# Antibody Fv variants against a Nostocaceae pentapeptide repeat-containing protein

Target, a pentapeptide repeat-containing protein from Nostocaceae: MQNLSNQPVKSAHELKRKYEAGERDFRAAELSKADLQETYLEGVDLSGANLDAAKLSKADLSGANLSGVYLRKANLRGANLSGADLFKDKLVGADLSEADLRGADLRGANLNGANLNAAKYDSYTVFPEDFDPISAKMMQLEE

Starting Fv, numbered sequentially along its heavy (H:) and light (L:) chains: VH: QITLKESGPTLVKPTQTLTLTCTFSGFSASQGVIGISWIRQPPGKALEWLASIKLQGGDIYNPSLKSRLTVTKDTSKNQVVLTMTNMDPVDTATYYCARTNRRVFDYWGQGTLVTVSS VL: DIQMTQSPSSLSTSVGDRVTITCRASQDIEKYLAWYQQKPGKAPKLLIYDANKLQSGVASRFSGSGSGTDFTFTISSLQPEDVATYFCQQVDDYPTTFGQGTKLEIK

Here is the predicted structure of the unmutated complex.
Amino acid sequence: MQNLSNQPVKSAHELKRKYEAGERDFRAAELSKADLQETYLEGVDLSGANLDAAKLSKADLSGANLSGVYLRKANLRGANLSGADLFKDKLVGADLSEADLRGADLRGANLNGANLNAAKYDSYTVFPEDFDPISAKMMQLEE
Amino acid sequence: QITLKESGPTLVKPTQTLTLTCTFSGFSASQGVIGISWIRQPPGKALEWLASIKLQGGDIYNPSLKSRLTVTKDTSKNQVVLTMTNMDPVDTATYYCARTNRRVFDYWGQGTLVTVSS
Amino acid sequence: DIQMTQSPSSLSTSVGDRVTITCRASQDIEKYLAWYQQKPGKAPKLLIYDANKLQSGVASRFSGSGSGTDFTFTISSLQPEDVATYFCQQVDDYPTTFGQGTKLEIK
Repeated sequence: MQNLSNQPVKSAHELKRKYEAGERDFRAAELSKADLQETYLEGVDLSGANLDAAKLSKADLSGANLSGVYLRKANLRGANLSGADLFKDKLVGADLSEADLRGADLRGANLNGANLNAAKYDSYTVFPEDFDPISAKMMQLEE
Repeated sequence: QITLKESGPTLVKPTQTLTLTCTFSGFSASQGVIGISWIRQPPGKALEWLASIKLQGGDIYNPSLKSRLTVTKDTSKNQVVLTMTNMDPVDTATYYCARTNRRVFDYWGQGTLVTVSS
Repeated sequence: DIQMTQSPSSLSTSVGDRVTITCRASQDIEKYLAWYQQKPGKAPKLLIYDANKLQSGVASRFSGSGSGTDFTFTISSLQPEDVATYFCQQVDDYPTTFGQGTKLEIK
């Protein structure tokens, strides 16, 4: 039985339908390779979800709880991640180019091989130890 | 100068709904990761986190209390509102709102004692 | 939920003494722990975050150390104004949880 009310979300279509119905709790969602381009997901709780290789370009994930999320090789180009909780995220090889990371919390995140070219940050963005946003060619914005 | 103040009733009866308002100043919703959290402290007991809301984002609740809690915000008024349903004498506590920054509470209101008794 | 156990529950010592308070987490929380001071009738005040980082405006006699499950809070030389209850908070996972506190008094 795959459609019980407390089961993890397993498709982009199911996620979008539930979000439109007002649901915001999507912990442990199984969304590997899901097509979520340009999707409105403001303020969702996706903590512990698997979004490896998901297509999230230009998605609105502002203020989302993404802590501990698997995002290896995900396409987040141009995504809105402002104020997102990315604590301990697995972002190896992810494309974050042009993403908005102002005010995001990236402590403990694994950004090895990630593309952050032209991603936006500000003084409220918190990076992992040993990460240098200047070397990653990010764009510092005031505030 | 950063300030937070809790307001609302100090006495409620069992089964009633508690509504508390946190009014804050000295920081802006545009400061990304910044949020407001509600924390309570029963007399002589440990602090208990209730809920948090990002000023530019969503909310998250203590799972043990999630069915009773709602947090909403009105950033144009610099206010965050906590609603807690079905109050019980064990919910008697001092209720605090606090600025949340990087998951810690770096500025607190003075707190308001809420007594639940028949 | 992650349980935080503090010791001792209370401590009485002299001005100028070194004070040590410990906090143990029920699981590995890496460095994601904070320490607070709460004076009677007052709201808590953040002293230490990320186990060992001093919050802005906090006196340098306060420090923290540890990682994993065992953490230590130290006052290098106790001052009269340090009489308070001290408690830890884990911020590794939700729900964020607090220790029961250590009441510090002066002999």

All structures and changes in binding are predictions rather than measurements.

## Mutant 1

The L:p.Asp50Trp + L:p.Asp92Ile mutant is predicted to bind far more weakly than the starting Fv, which remains the reference, the best design so far. L:Asp50 in CDR-L2 forms a salt bridge with target Arg107, as L:Asp92 in CDR-L3 does with target Lys88. The mutant cannot be placed reliably on the target. Lost charge pairing is a plausible cause, although neither mutation can be blamed individually.

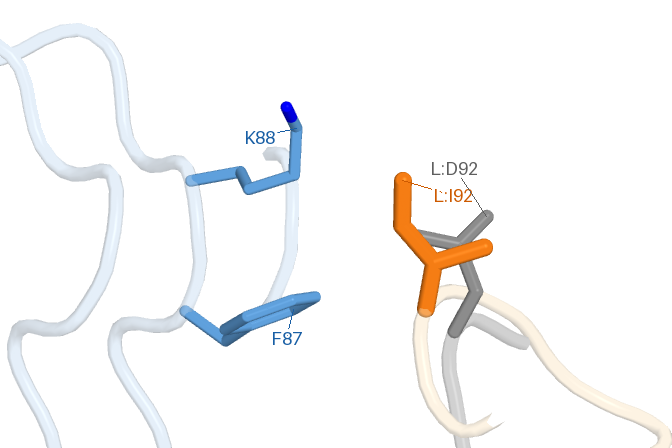
L:p.Asp92Ile near target Phe87 and Lys88, with the old side chain gray, the new one orange and target residues blue. The close-ups each come from a single predicted structure, whose polar contacts are dashed; the discussion ignores those that don't recur across predictions.

## Mutant 2

Here H:p.Gly58Asn + H:p.Arg103Phe sharply lowers predicted binding. In the reference, H:Gly58 in CDR-H2 hydrogen-bonds backbone to backbone with target Gly63, while H:Arg103 in CDR-H3 pairs with target Asp85 and rests against Phe87. No dependable complex emerges for the mutant. Phenylalanine lacks the positive charge and asparagine may crowd the close backbone approach, so either could contribute.

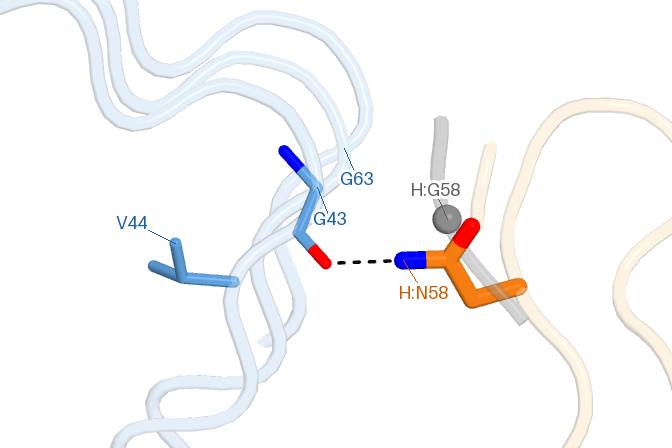
H:p.Gly58Asn near target Gly43, Val44 and Gly63.

## Mutant 3

Modeling suggests that, with H:p.Gly32Pro + H:p.Arg102His, the Fv gains substantial affinity, and this mutant becomes the reference. In CDR-H1, H:Gly32 only grazes target Gly83 and Gly103, whereas proline sits against target Ser82. In CDR-H3, H:His102 preserves the arginine's backbone hydrogen bond to target Arg107 and its contact with Val126, adding packing against target Asp105 and a hydrogen bond to the Tyr124 backbone.

Elsewhere, H:Val33 now meets target Tyr124, and L:Tyr32 meets target Arg107. A stiffer CDR-H1 and a compact histidine ring may seat the Fv more snugly, but their contributions cannot be separated.

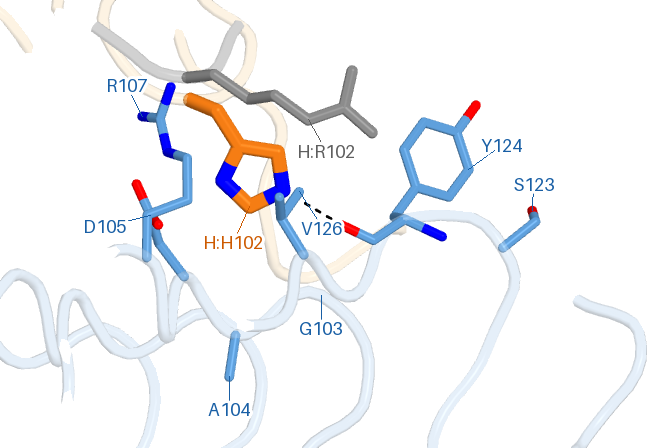
H:p.Arg102His among target Asp105, Arg107, Tyr124 and Val126.

## Mutant 4

The modeled grip of the H:p.Arg103Trp mutant loosens greatly. Arginine contacts target Asp85 and Phe87, whereas the tryptophan mutant has no trustworthy binding geometry. This single mutation suggests that aromatic bulk cannot replace the salt bridge to Asp85, even though it removes a positive charge lying close to target Arg107.

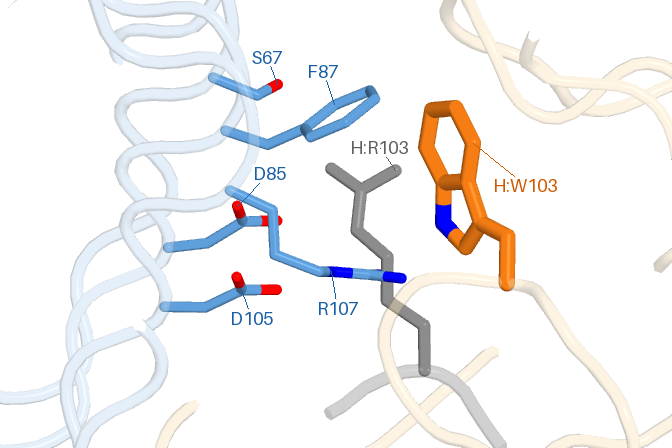
H:p.Arg103Trp near target Asp85, Phe87 and Arg107.

## Mutant 5

The model suggests that H:p.Pro32Thr + H:p.Arg103Lys leaves affinity much lower than before. H:Thr32 still lies against target Ser82 and adds a hydrogen bond to the backbone of target Arg102. H:Lys103 retains the salt bridge to target Asp85 and the contact with Phe87. The contacts therefore do not explain the loss, which might reflect the absence of proline's rigidity or of arginine's flat guanidinium group.

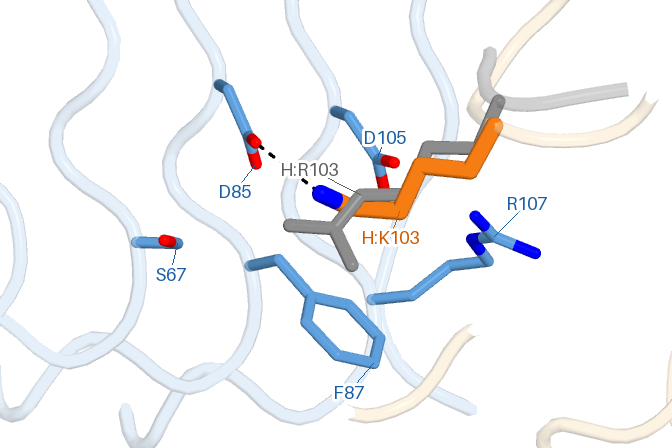
H:p.Arg103Lys near target Asp85, Phe87 and Arg107.

## Mutant 6

The computed change in binding for H:p.Lys54Pro is a large decrease. H:Lys54 in CDR-H2 lies against target Gly63 and hydrogen-bonds to the Gly83 backbone, whereas proline makes no lasting contact. The bond from H:Gly58 to target Gly63 also disappears, as does the packing of L:Tyr32 against target Arg107. Proline cannot donate a hydrogen bond and may distort the loop enough to shift the Fv.

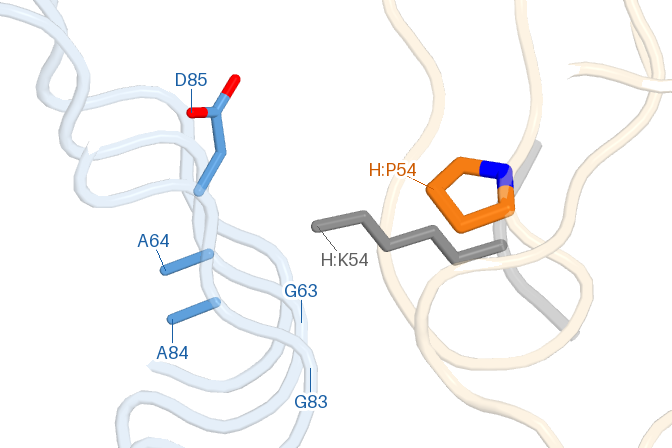
H:p.Lys54Pro near target Gly63, Gly83 and Asp85.

## Mutant 7

Compared with the reference, the H:p.Arg103Trp + L:p.Asp50Ser mutant is expected to bind much more weakly. H:Trp103 hydrogen-bonds to target Asp85 but lacks the arginine's salt bridge and its contact with Phe87. L:Ser50 has no stable partner, whereas the aspartate pairs with target Arg107. Since the tryptophan alone is damaging in mutant 4, the cost of the serine remains uncertain.

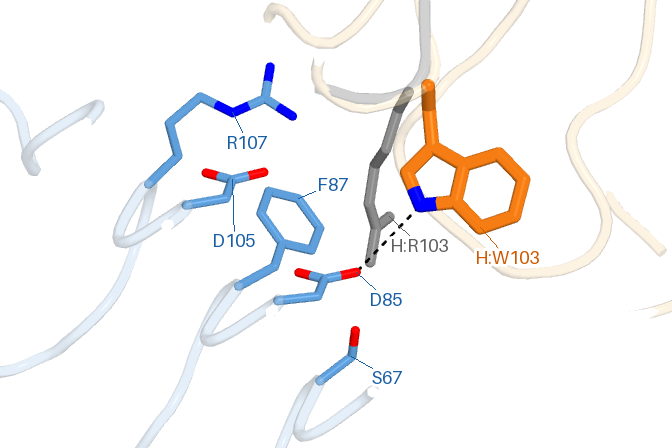
H:p.Arg103Trp beside target Asp85, Phe87 and Asp105.

## Mutant 8

Here H:p.His102Ala + H:p.Arg103Asn greatly lowers computed binding. In the reference, these adjacent CDR-H3 residues together engage target Asp85, Phe87, Asp105, Arg107, Tyr124 and Val126. The mutant's placement is too uncertain to assign contacts, but shorter, neutral side chains presumably leave much of this surface uncovered and the charge of Asp85 unpaired.

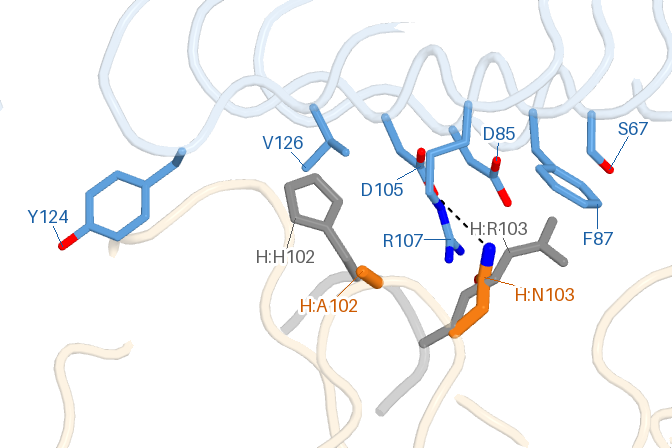
H:p.His102Ala + H:p.Arg103Asn near target Asp85, Asp105, Tyr124 and Val126.

## Mutant 9

Modeling suggests that, with H:p.Gln31Arg + H:p.Arg103Tyr, the Fv loses much of its affinity. H:Arg31 in CDR-H1 rests against target Tyr124, as the glutamine does. H:Tyr103 touches and hydrogen-bonds to target Asp85, but the salt bridge and the Phe87 contact are gone. Although the mutations are not separated, this fits a preference for a positive charge opposite Asp85.

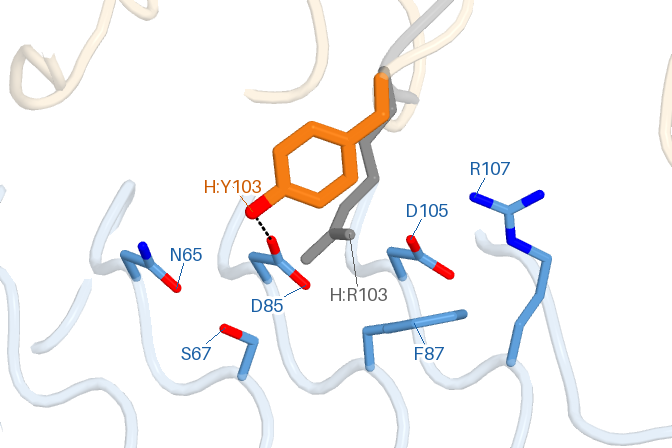
H:p.Arg103Tyr near target Asn65, Asp85 and Phe87.

## Mutant 10

The predicted grip of the L:p.Val91Ile mutant tightens, making it the new reference. L:Val91 in CDR-L3 only brushes target Phe87, and isoleucine extends this light contact to target Arg107. The extra carbon may fill a small gap, although such marginal contacts explain the gain poorly.

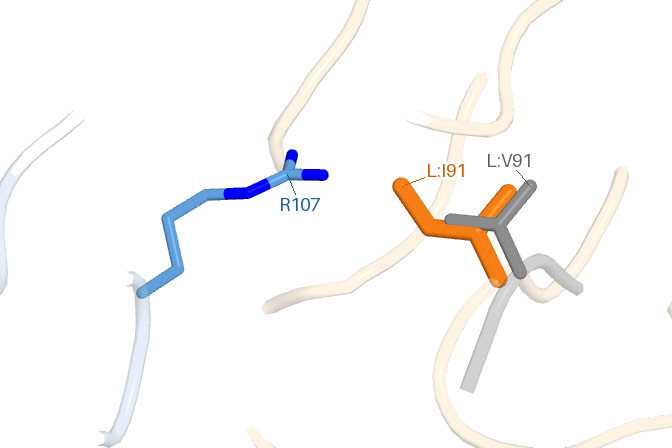
L:p.Val91Ile near target Arg107.

## Mutant 11

The model suggests that H:p.Gly58Leu leaves affinity far below that of the reference. Leucine reaches target Arg24 but gives up the backbone hydrogen bond to target Gly63. H:Lys54 also loses its packing against Gly63, and the framework residue H:Lys66 loses its salt bridge to target Asp25. A side chain here probably holds CDR-H2 away from the target, an interpretation also compatible with the asparagine in mutant 2.

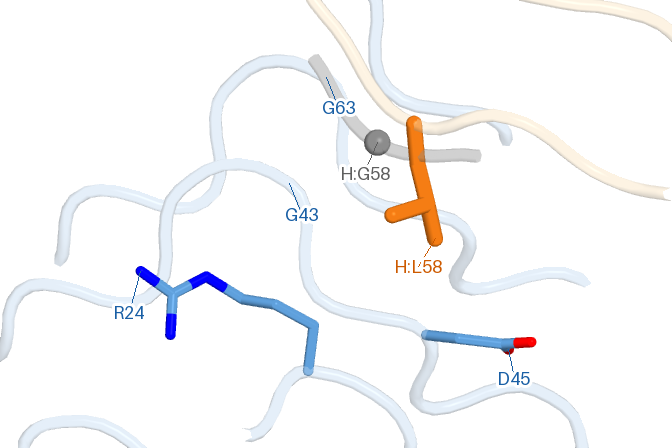
H:p.Gly58Leu near target Arg24, Asp45 and Gly63.

## Mutant 12

For H:p.Val33Leu + H:p.Lys54Asn, the predicted change in binding is a steep drop. H:Leu33 in CDR-H1 keeps the valine's contact with target Gly103 but not with Tyr124. H:Asn54 merely skims target Gly63 and Gly83, where lysine provides packing and a hydrogen bond. H:Gln31 also parts from target Tyr124, and H:Gly58 loses its bond to target Gly63. Asparagine may be too short, leucine too bulky, or both.

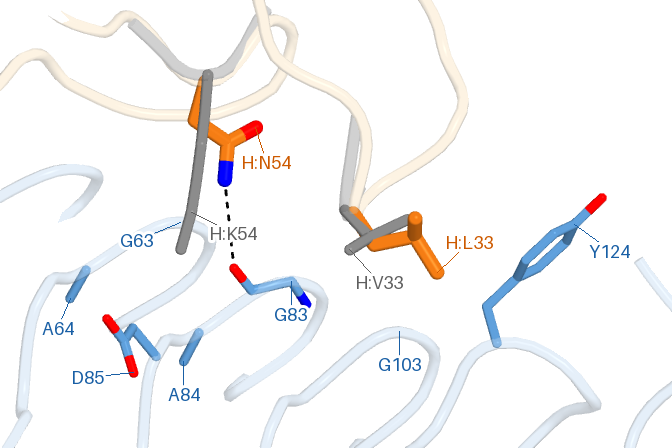
H:p.Val33Leu + H:p.Lys54Asn near target Gly63, Gly83, Gly103 and Tyr124.

## Mutant 13

The L:p.Tyr94Phe mutant and the reference are predicted to bind about equally, and the tyrosine is kept. Either ring at this CDR-L3 position makes only glancing contact with target Asp85, so the hydroxyl appears to contribute little.

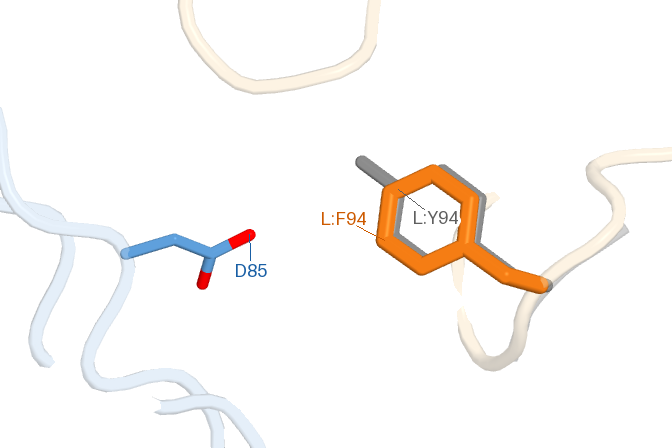
L:p.Tyr94Phe near target Asp85.

## Mutant 14

Here H:p.Lys54Glu + L:p.Tyr32Ile severely lowers predicted binding. In the reference, H:Lys54 engages target Gly63 and Gly83, while L:Tyr32 in CDR-L1 lies against target Phe87, Lys88 and Arg107 and hydrogen-bonds to the Gly108 backbone. The mutant yields no reliable bound structure. Glutamate cannot donate lysine's hydrogen bond and may be repelled by nearby target Asp85, while isoleucine lacks tyrosine's ring and hydroxyl. Either could account for the loss.

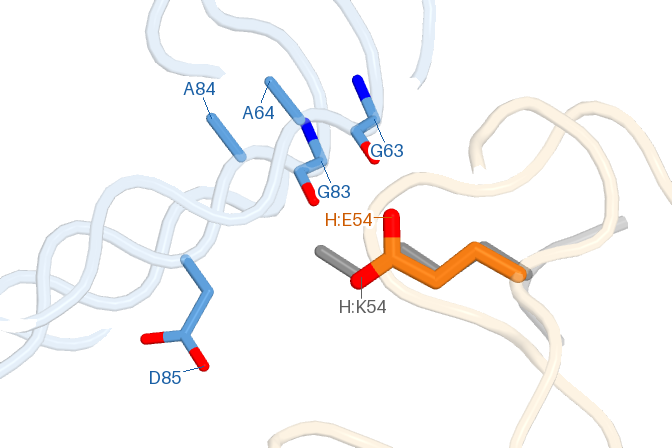
H:p.Lys54Glu, overlaid on the reference pose, near target Gly63, Gly83 and Asp85.

## Mutant 15

Modeling suggests that, with H:p.Gln31Leu, the Fv retains roughly the same affinity, and the reference stands. Leucine, like glutamine, leans on target Tyr124. Arginine does so too in mutant 9, so this contact seems to accept varied chemistry.

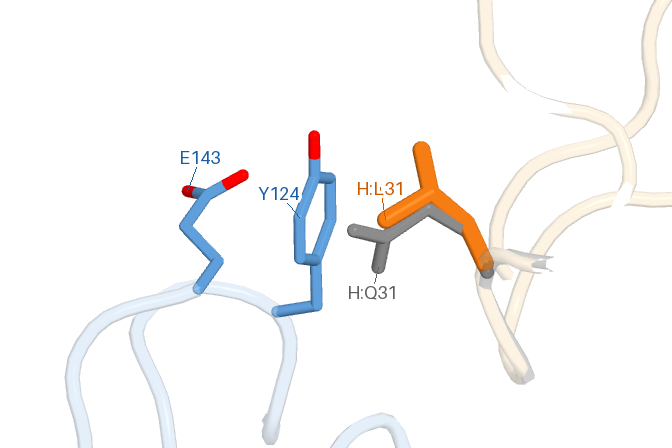
H:p.Gln31Leu near target Tyr124 and Glu143.

## Mutant 16

The modeled grip of the H:p.Val33Ser + H:p.Asn101Ile mutant tightens, and both mutations are kept. H:Ser33 stays against target Gly103 but loses the valine's contact with Tyr124. H:Ile101 in CDR-H3, like the asparagine before it, scarcely reaches target Tyr124. These contacts do not explain the improvement, and neither mutation can be credited alone.

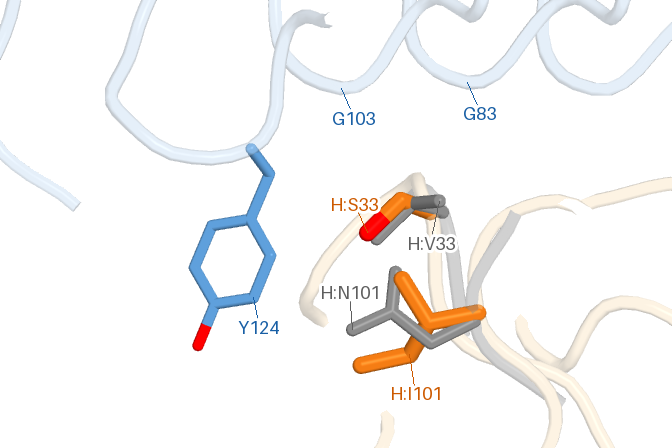
H:p.Val33Ser + H:p.Asn101Ile near target Gly83, Gly103 and Tyr124.

## Final design and target preferences

Mutant 16 is the best overall and is predicted to bind far better than the starting Fv, through a confidently modeled interface. It carries H:p.Gly32Pro + H:p.Val33Ser + H:p.Asn101Ile + H:p.Arg102His + L:p.Val91Ile.

Final Fv: VH: QITLKESGPTLVKPTQTLTLTCTFSGFSASQPSIGISWIRQPPGKALEWLASIKLQGGDIYNPSLKSRLTVTKDTSKNQVVLTMTNMDPVDTATYYCARTIHRVFDYWGQGTLVTVSS VL: DIQMTQSPSSLSTSVGDRVTITCRASQDIEKYLAWYQQKPGKAPKLLIYDANKLQSGVASRFSGSGSGTDFTFTISSLQPEDVATYFCQQIDDYPTTFGQGTKLEIK

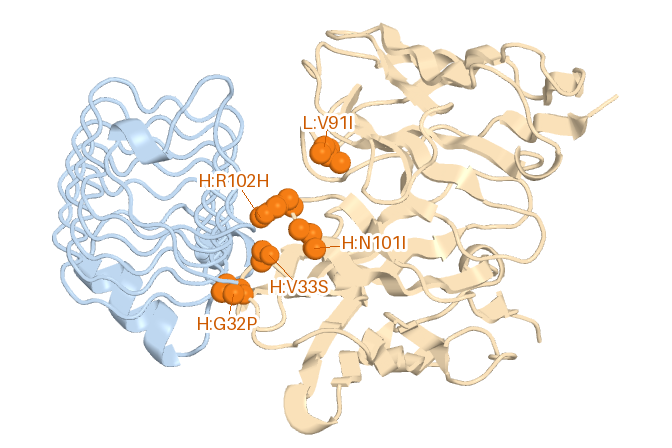
The whole final complex, with the target pale blue, the Fv pale orange and side chains that differ from the start as orange spheres.

The predictions favor a binder that matches the charges on the target's loops. The clearest case is H:Arg103 opposite target Asp85 and Phe87, since every mutant replacing it fares much worse. Acidic L:Asp50 and L:Asp92 suit target Arg107 and Lys88, and aromatic L:Tyr32 covers the same patch, although these positions are tested only in combination. The final model also pairs L:Glu30 with target Lys88, L:Lys31 with target Glu129 and H:Lys66 with target Asp25, none of them probed by mutation.

The predictions also favor a close fit to the target backbone, with no side chain at H:Gly58 and a long hydrogen-bond donor at H:Lys54. The compact rings of H:Pro32 and H:His102 are favored together, as are small H:Ser33 and hydrophobic H:Ile101, while L:Ile91 helps on its own. H:Gln31 tolerates leucine, and L:Tyr94 tolerates phenylalanine. The changes to avoid, by these predictions, are trading salt bridges for neutral or aromatic side chains, adding bulk at H:Gly58, and replacing H:Lys54, especially with proline.